# Tuning a minibinder against methylmalonyl-CoA epimerase, one change at a time

Our starting design is a 64-residue minibinder with three helices, modelled against a bacterial methylmalonyl-CoA epimerase. Every structure and binding effect described here is computed, and none has been measured.

Target sequence: MAFKTICVDHVGIACAGTLEEAAKIYTEVLGLKATGTEEVKEQGVATVFVPCGETLIELLVDITENNDGPIGKYIAKNGPGIQHMALRVDDIKAAIADLTEAGVRMIDKAPRNGAGQMKIAFIHPKSAGLLLELCQPAATYKD

Starting binder: NPLTDRELLERLYRLARRILHALGIDFNKFMKRFVAQVDEDMSDLERAELQVKILKEVLEEARQ

Predicted starting complex, target first:
């Protein structure tokens, strides 16, 4: 294989309410640390990052005025819950190429920028059984 | 079996992430500095050296 899958990098959880409200059980009950936030206003999403071992928990809330961004729509259809899971790979370009040649349905056919300075690409849920992200940190990325 | 430069780069990323997360330090501070300083002409080894430099800087700031 032209690439390796390394680990579960993060899990994106669609949460109702504010980032502070979403983080409470993790920080006040489970003893984890919220280590930062990020807003992607053009997508209407805010994120708080909660590390847990090797995996990062990304708590995602809708920040659009009418709660009609991707997270709000996810919650309206499914309720709160795991919206996506991300697998870290050592070469996202090679991974996309190999999966595409194997006939896997890709939402993204080339790497794009994601939260946390990651290069990302989504696999279609019909192929993966869930919304599955491939990611590679910019720190290890080569064009 | 010797580490390739790509394997070294990935291991340093994992180490930096583990250290900063364990200390409660914003890992995006590290990542943004890396992205701001990385050059497309850098080798994997030069990128690994940049990660170490930035990790040291971020840790020193946290000690103050």

The binder's first helix lies across several of the target's strands. Its Glu10, Arg17 and Arg18 form salt bridges with target Arg88, Asp9 and Glu54 respectively, while its Tyr13 rests against target Arg88 and Pro137. The second helix covers target Gln117, Ala138 and Ala139, and the third reaches the target's tail, where binder Asp44 pairs with target Lys142.

Each step makes one change to the parent sequence, meaning the best design so far, and is judged against it.

## Step 1: L9F

With L9F introduced, the binder's predicted affinity for the target falls. Leu9, in the first helix, sits against target Thr140, whereas the phenylalanine variant has no reliable modelled position on the target. A rigid ring may be too bulky for a space that suits leucine. Leu9 stays.

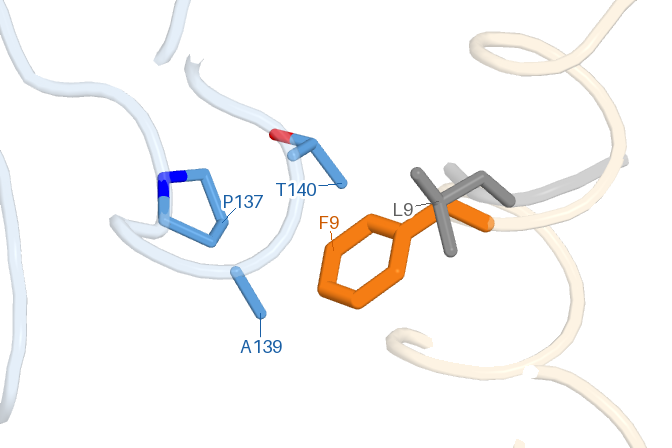
L9F beside target Pro137, Ala139 and Thr140, with the old side chain in gray, the new one in orange and the target's residues in blue. Here and below, any dashes link polar atoms that lie close in one sampled model; only those that persist from model to model count as bonds in the text.

## Step 2: Y13V

Applied to this binder, Y13V is predicted to be highly detrimental to binding. Tyr13 extends from the first helix onto target Arg88 and Pro137, and both arginine and proline make good partners for an aromatic ring. With valine, the binder's placement becomes uncertain, plausibly because the short side chain cannot cover that surface. The change is dropped.

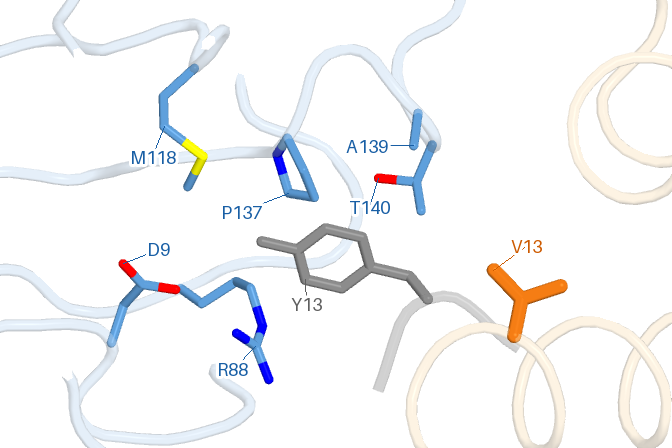
Y13V laid onto the parent's pose, near target Asp9, Arg88, Met118 and Pro137.

## Step 3: R17Y

The R17Y variant, modelled in complex with the target, is seemingly a much weaker binder. Arg17, in the first helix, forms a salt bridge with target Asp9 and a hydrogen bond to its backbone. The variant cannot be placed with confidence. Tyrosine has no positive charge to offer the aspartate, which may explain the loss, and Arg17 is kept.

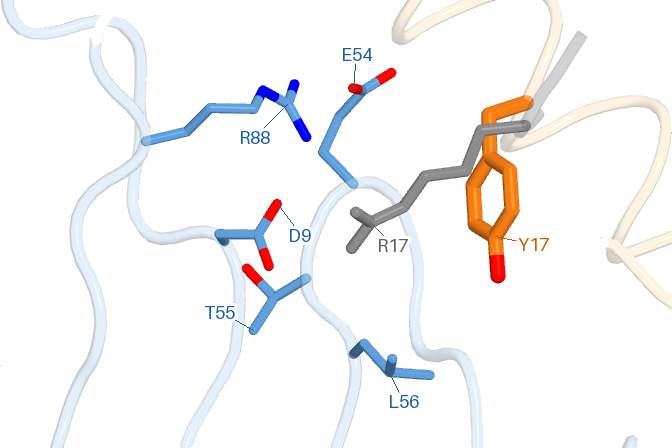
R17Y superimposed on the parent's pose, with target Asp9, Glu54, Leu56 and Arg88.

## Step 4: E10V

Here E10V is examined, and predicted binding is sharply diminished. Glu10, also in the first helix, touches target Ile6 and pairs with target Arg88. Valine gives up the charge while offering little surface in return, a likely reason why no dependable binding arrangement emerges. The parent sequence is unchanged.

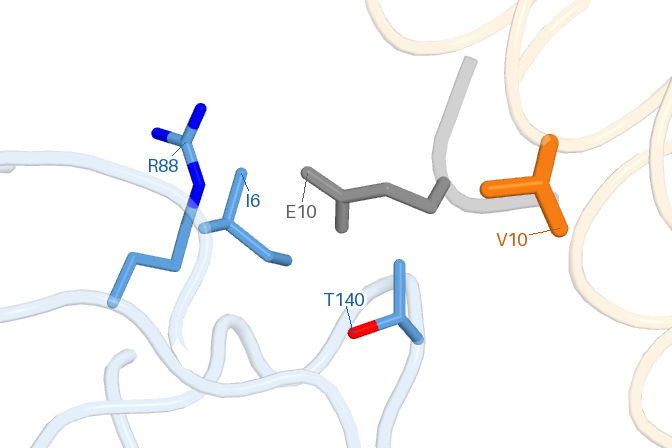
E10V laid onto the parent's pose, beside target Ile6, Arg88 and Thr140.

## Step 5: R17L

R17L leaves the binder's modelled hold on the target far looser than the parent's. Leucine removes a positive charge that lies close to target Arg88, but it also cannot make the bonds to target Asp9, and the complex becomes ill-defined. Together with the tyrosine result, this suggests that pairing with the aspartate outweighs any nearby repulsion. Binder Arg17 remains.

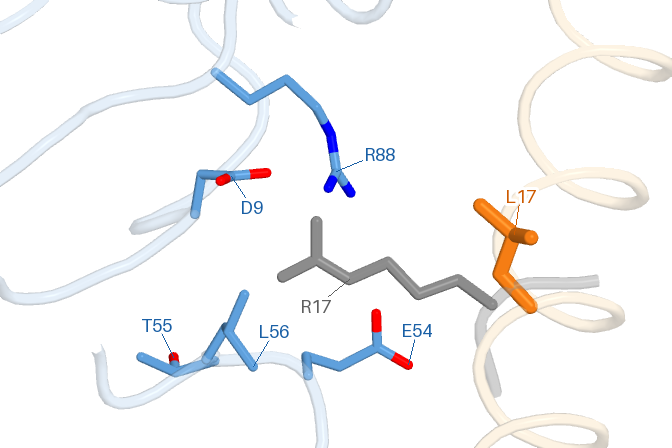
R17L overlaid on the parent's pose, among target Asp9, Thr55, Leu56 and Arg88.

## Step 6: Y13Q

With Y13Q in place, computed affinity drops steeply. Glutamine is longer than valine and can form hydrogen bonds, yet this variant also finds no convincing seat on the target. What seems to be missing is the broad, flat face that tyrosine presents to target Arg88 and Pro137. The binder keeps Tyr13.

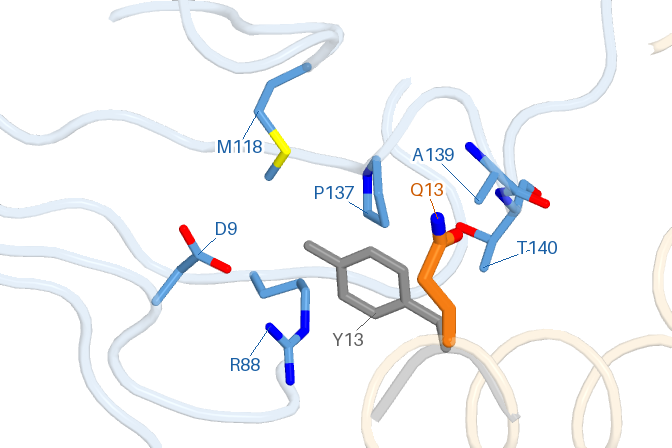
Y13Q superimposed on the parent's pose, with target Arg88, Met118, Pro137 and Thr140.

## Step 7: F34V

F34V is predicted to be beneficial for binding. Phe34, in the second helix, rests on target Ala139, which the smaller valine only grazes. Elsewhere, binder His21 gains a contact with target Thr35.

Less contact at the changed position does not by itself explain a gain. One possibility is that removing the ring lets the whole binder settle more comfortably. F34V joins the parent sequence.

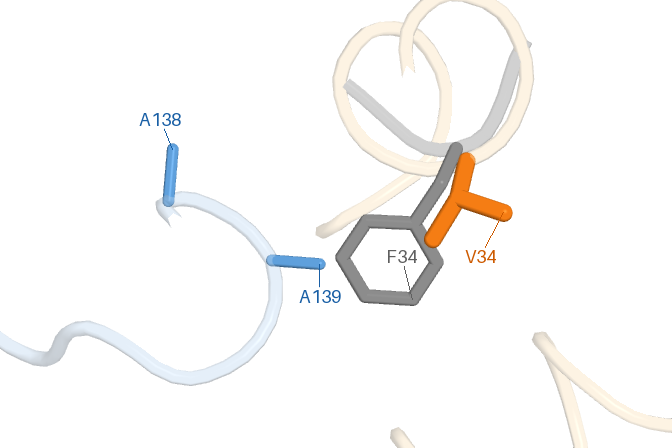
F34V next to target Ala138 and Ala139.

## Step 8: R47Y

Modelled with the target, the R47Y variant appears to bind much more weakly. In the current parent, Arg47 of the third helix lies along target Lys142 and hydrogen bonds to the backbone of target Ala139 and Tyr141. With tyrosine, the binder's position is unresolved. Arginine's forked tip can donate hydrogen bonds in several directions, which a lone hydroxyl probably cannot replace. Arg47 stays, despite the like charge beside it.

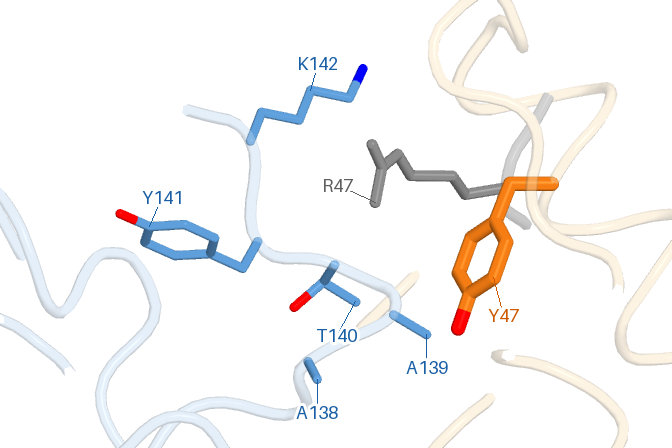
R47Y alongside the target stretch from Ala138 to Lys142.

## Step 9: D26T

Next comes D26T, which greatly diminishes predicted binding. Asp26, in the loop between the first two helices, just brushes target Thr35 and Gly36. Threonine keeps only the light touch on Thr35, and binder Val38 loses its contact with target Ala139.

These small shifts hardly account for so large a drop. Aspartate often stabilizes turns, so the cause could lie in the shape of the binder's own loop. The change is set aside.

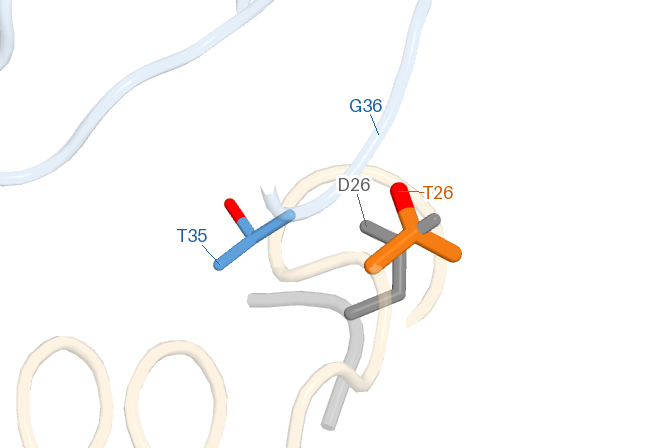
D26T near target Thr35 and Gly36.

## Step 10: Y13S

Y13S leaves the predicted grip on the target much looser. Serine retains a hydroxyl but lacks the ring that meets target Arg88 and Pro137, and the variant has no trustworthy docked position. Valine, glutamine and serine all fare badly here, pointing to the ring as the feature that matters. Binder Tyr13 is retained.

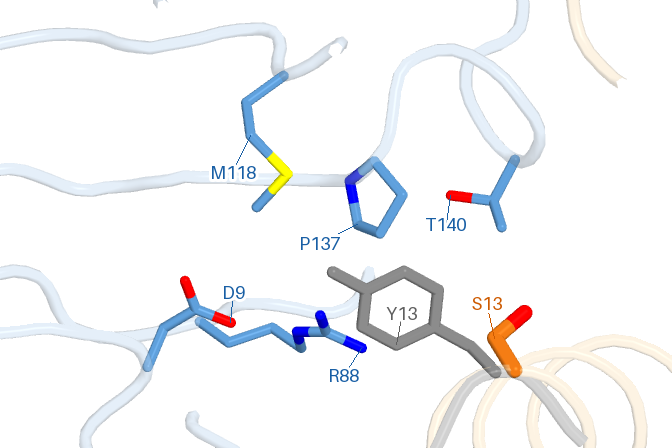
Y13S with target Asp9, Arg88, Met118 and Pro137.

## Step 11: R6E

Once R6E is introduced, expected affinity falls. Arg6, early in the first helix, leans against target Asp90. Glutamate keeps that contact but puts one negative charge next to another, so repulsion is the likely cost. The parent sequence keeps its arginine.

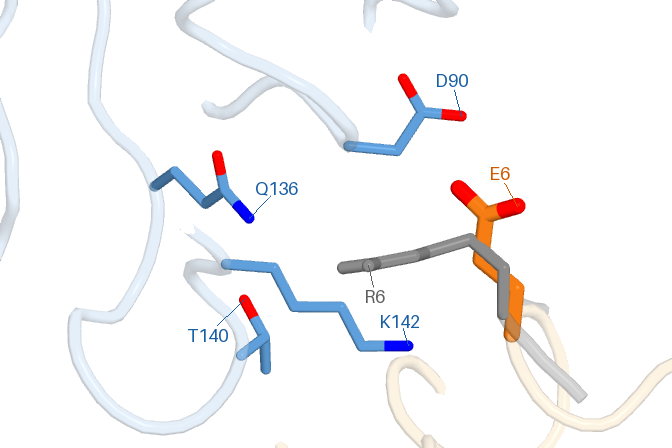
R6E near target Asp90, Gln136, Thr140 and Lys142.

## Step 12: E10F

Applied to the parent sequence, E10F is predicted to help binding. The glutamate's salt bridge to target Arg88 disappears, but phenylalanine keeps the contact with target Ile6 and spreads onto target Asp90, Gln136, Pro137 and Thr140. Meanwhile, binder Arg6 and His21 stop resting against target Asp90 and Thr35 respectively.

The ring appears to cover enough surface to repay these losses, which the small valine of step 4 presumably could not. E10F is carried forward with F34V.

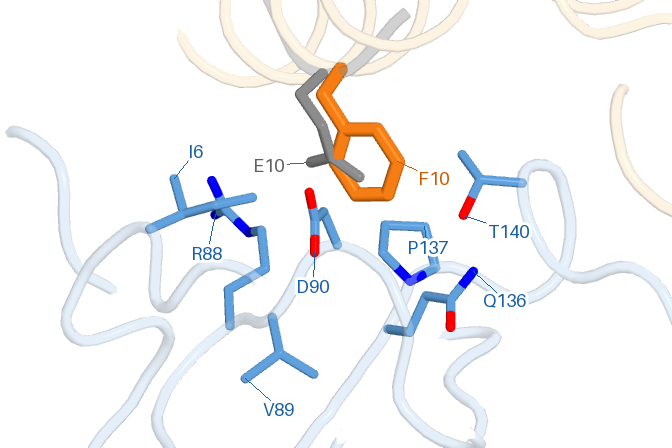
E10F among target Ile6, Arg88, Asp90, Gln136, Pro137 and Thr140.

## Step 13: Q51M

The Q51M variant is seemingly a stronger binder in the modelled complex. Gln51, in the third helix, makes only glancing contact with target Thr140, and methionine is similarly marginal against target Ala139. The contacts do not explain the gain, though a flexible nonpolar side chain might fit better among the binder's own helices. Q51M enters the parent sequence.

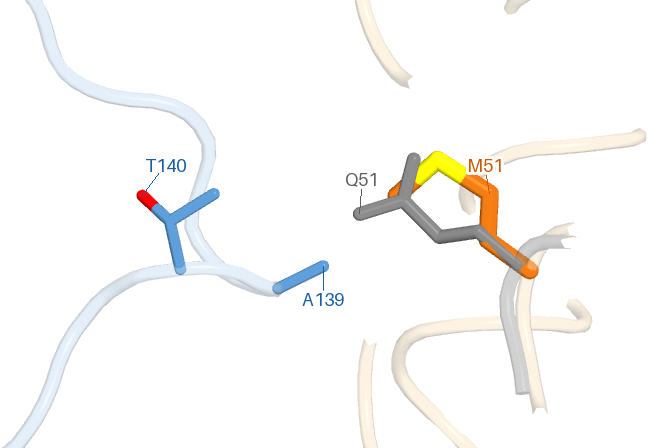
Q51M beside target Ala139 and Thr140.

## Step 14: F10V

Here F10V is tested, and computed binding is diminished. Of the broad patch under Phe10, valine reaches only target Ile6. Binder Arg14 also ends up near the like charge of target Arg88, and binder Glu40 loses a hydrogen bond to the backbone of target Asp143. Being hydrophobic is apparently not enough at this position without the size to match. Phe10 stays.

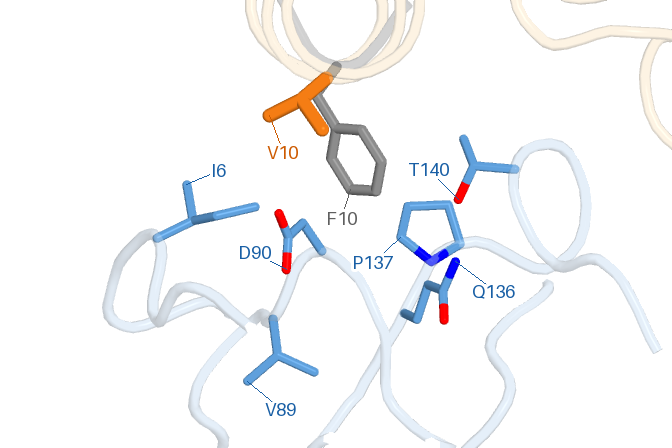
F10V with target Ile6, Asp90, Gln136, Pro137 and Thr140.

## Step 15: F10R

F10R makes the binder's predicted hold far looser. Arginine is long, yet it too retains only target Ile6 from the phenylalanine's patch, and the hydrogen bond that binder Arg6 now makes to the backbone of target Asp90 is lost. Length seems a poor substitute for a nonpolar ring, and a positive charge may be unwelcome where glutamate once paired with target Arg88. The change is not kept.

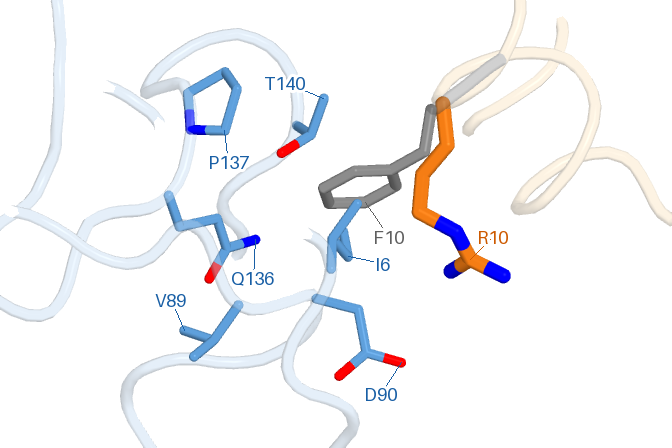
F10R near target Ile6, Val89, Asp90 and Pro137.

## Step 16: R14W

With R14W introduced, predicted affinity holds about steady. In the parent sequence, Arg14 of the first helix forms a salt bridge with target Glu54. Tryptophan hydrogen bonds to the same glutamate and lies against it, which looks like a roughly even trade. With no clear gain, Arg14 remains.

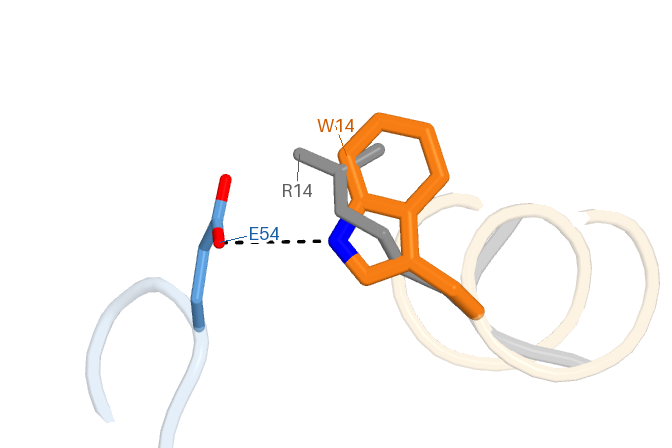
R14W beside target Glu54.

## The resulting design: E10F/F34V/Q51M

The best design of the series carries E10F/F34V/Q51M. It is predicted to bind far better than the starting design, and its interface is modelled with confidence.

Final binder: NPLTDRELLFRLYRLARRILHALGIDFNKFMKRVVAQVDEDMSDLERAELMVKILKEVLEEARQ

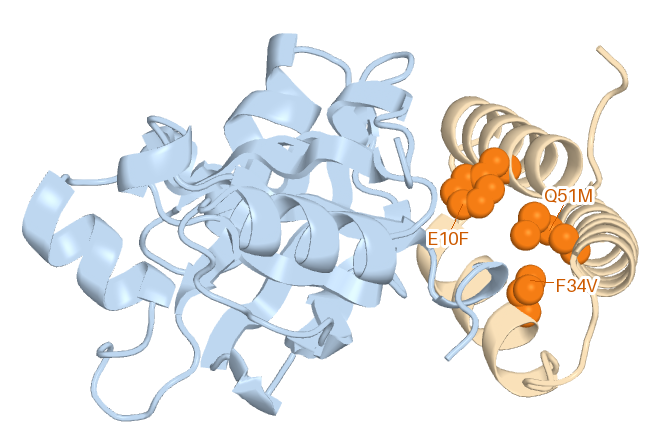
The whole final complex, with the target in pale blue, the binder in pale orange and the E10F/F34V/Q51M side chains as orange spheres.

## What this target wants from a binder

The predictions favor a first helix with aromatic rings at positions 10 and 13. Binder Phe10 covers the patch around target Ile6, Gln136 and Pro137, while binder Tyr13 lies against target Arg88 and Pro137. Valine or arginine at position 10, and smaller side chains at position 13, are best avoided.

They also favor arginine at binder position 17, facing target Asp9, and at position 47, facing the backbone of target Ala139 and Tyr141. Both sit near a positive target residue, yet every replacement tried is computed to be much worse. Binder position 14 is more forgiving, since either arginine or tryptophan can engage target Glu54.

Rings are not favored everywhere: the modelled binder does better with leucine at position 9 and valine at position 34 than with phenylalanine at either. Glutamate at position 6, next to target Asp90, is also disfavored. Finally, the predictions prefer aspartate to threonine at binder position 26 and methionine to glutamine at position 51, so positions at the fringe of the interface deserve care too.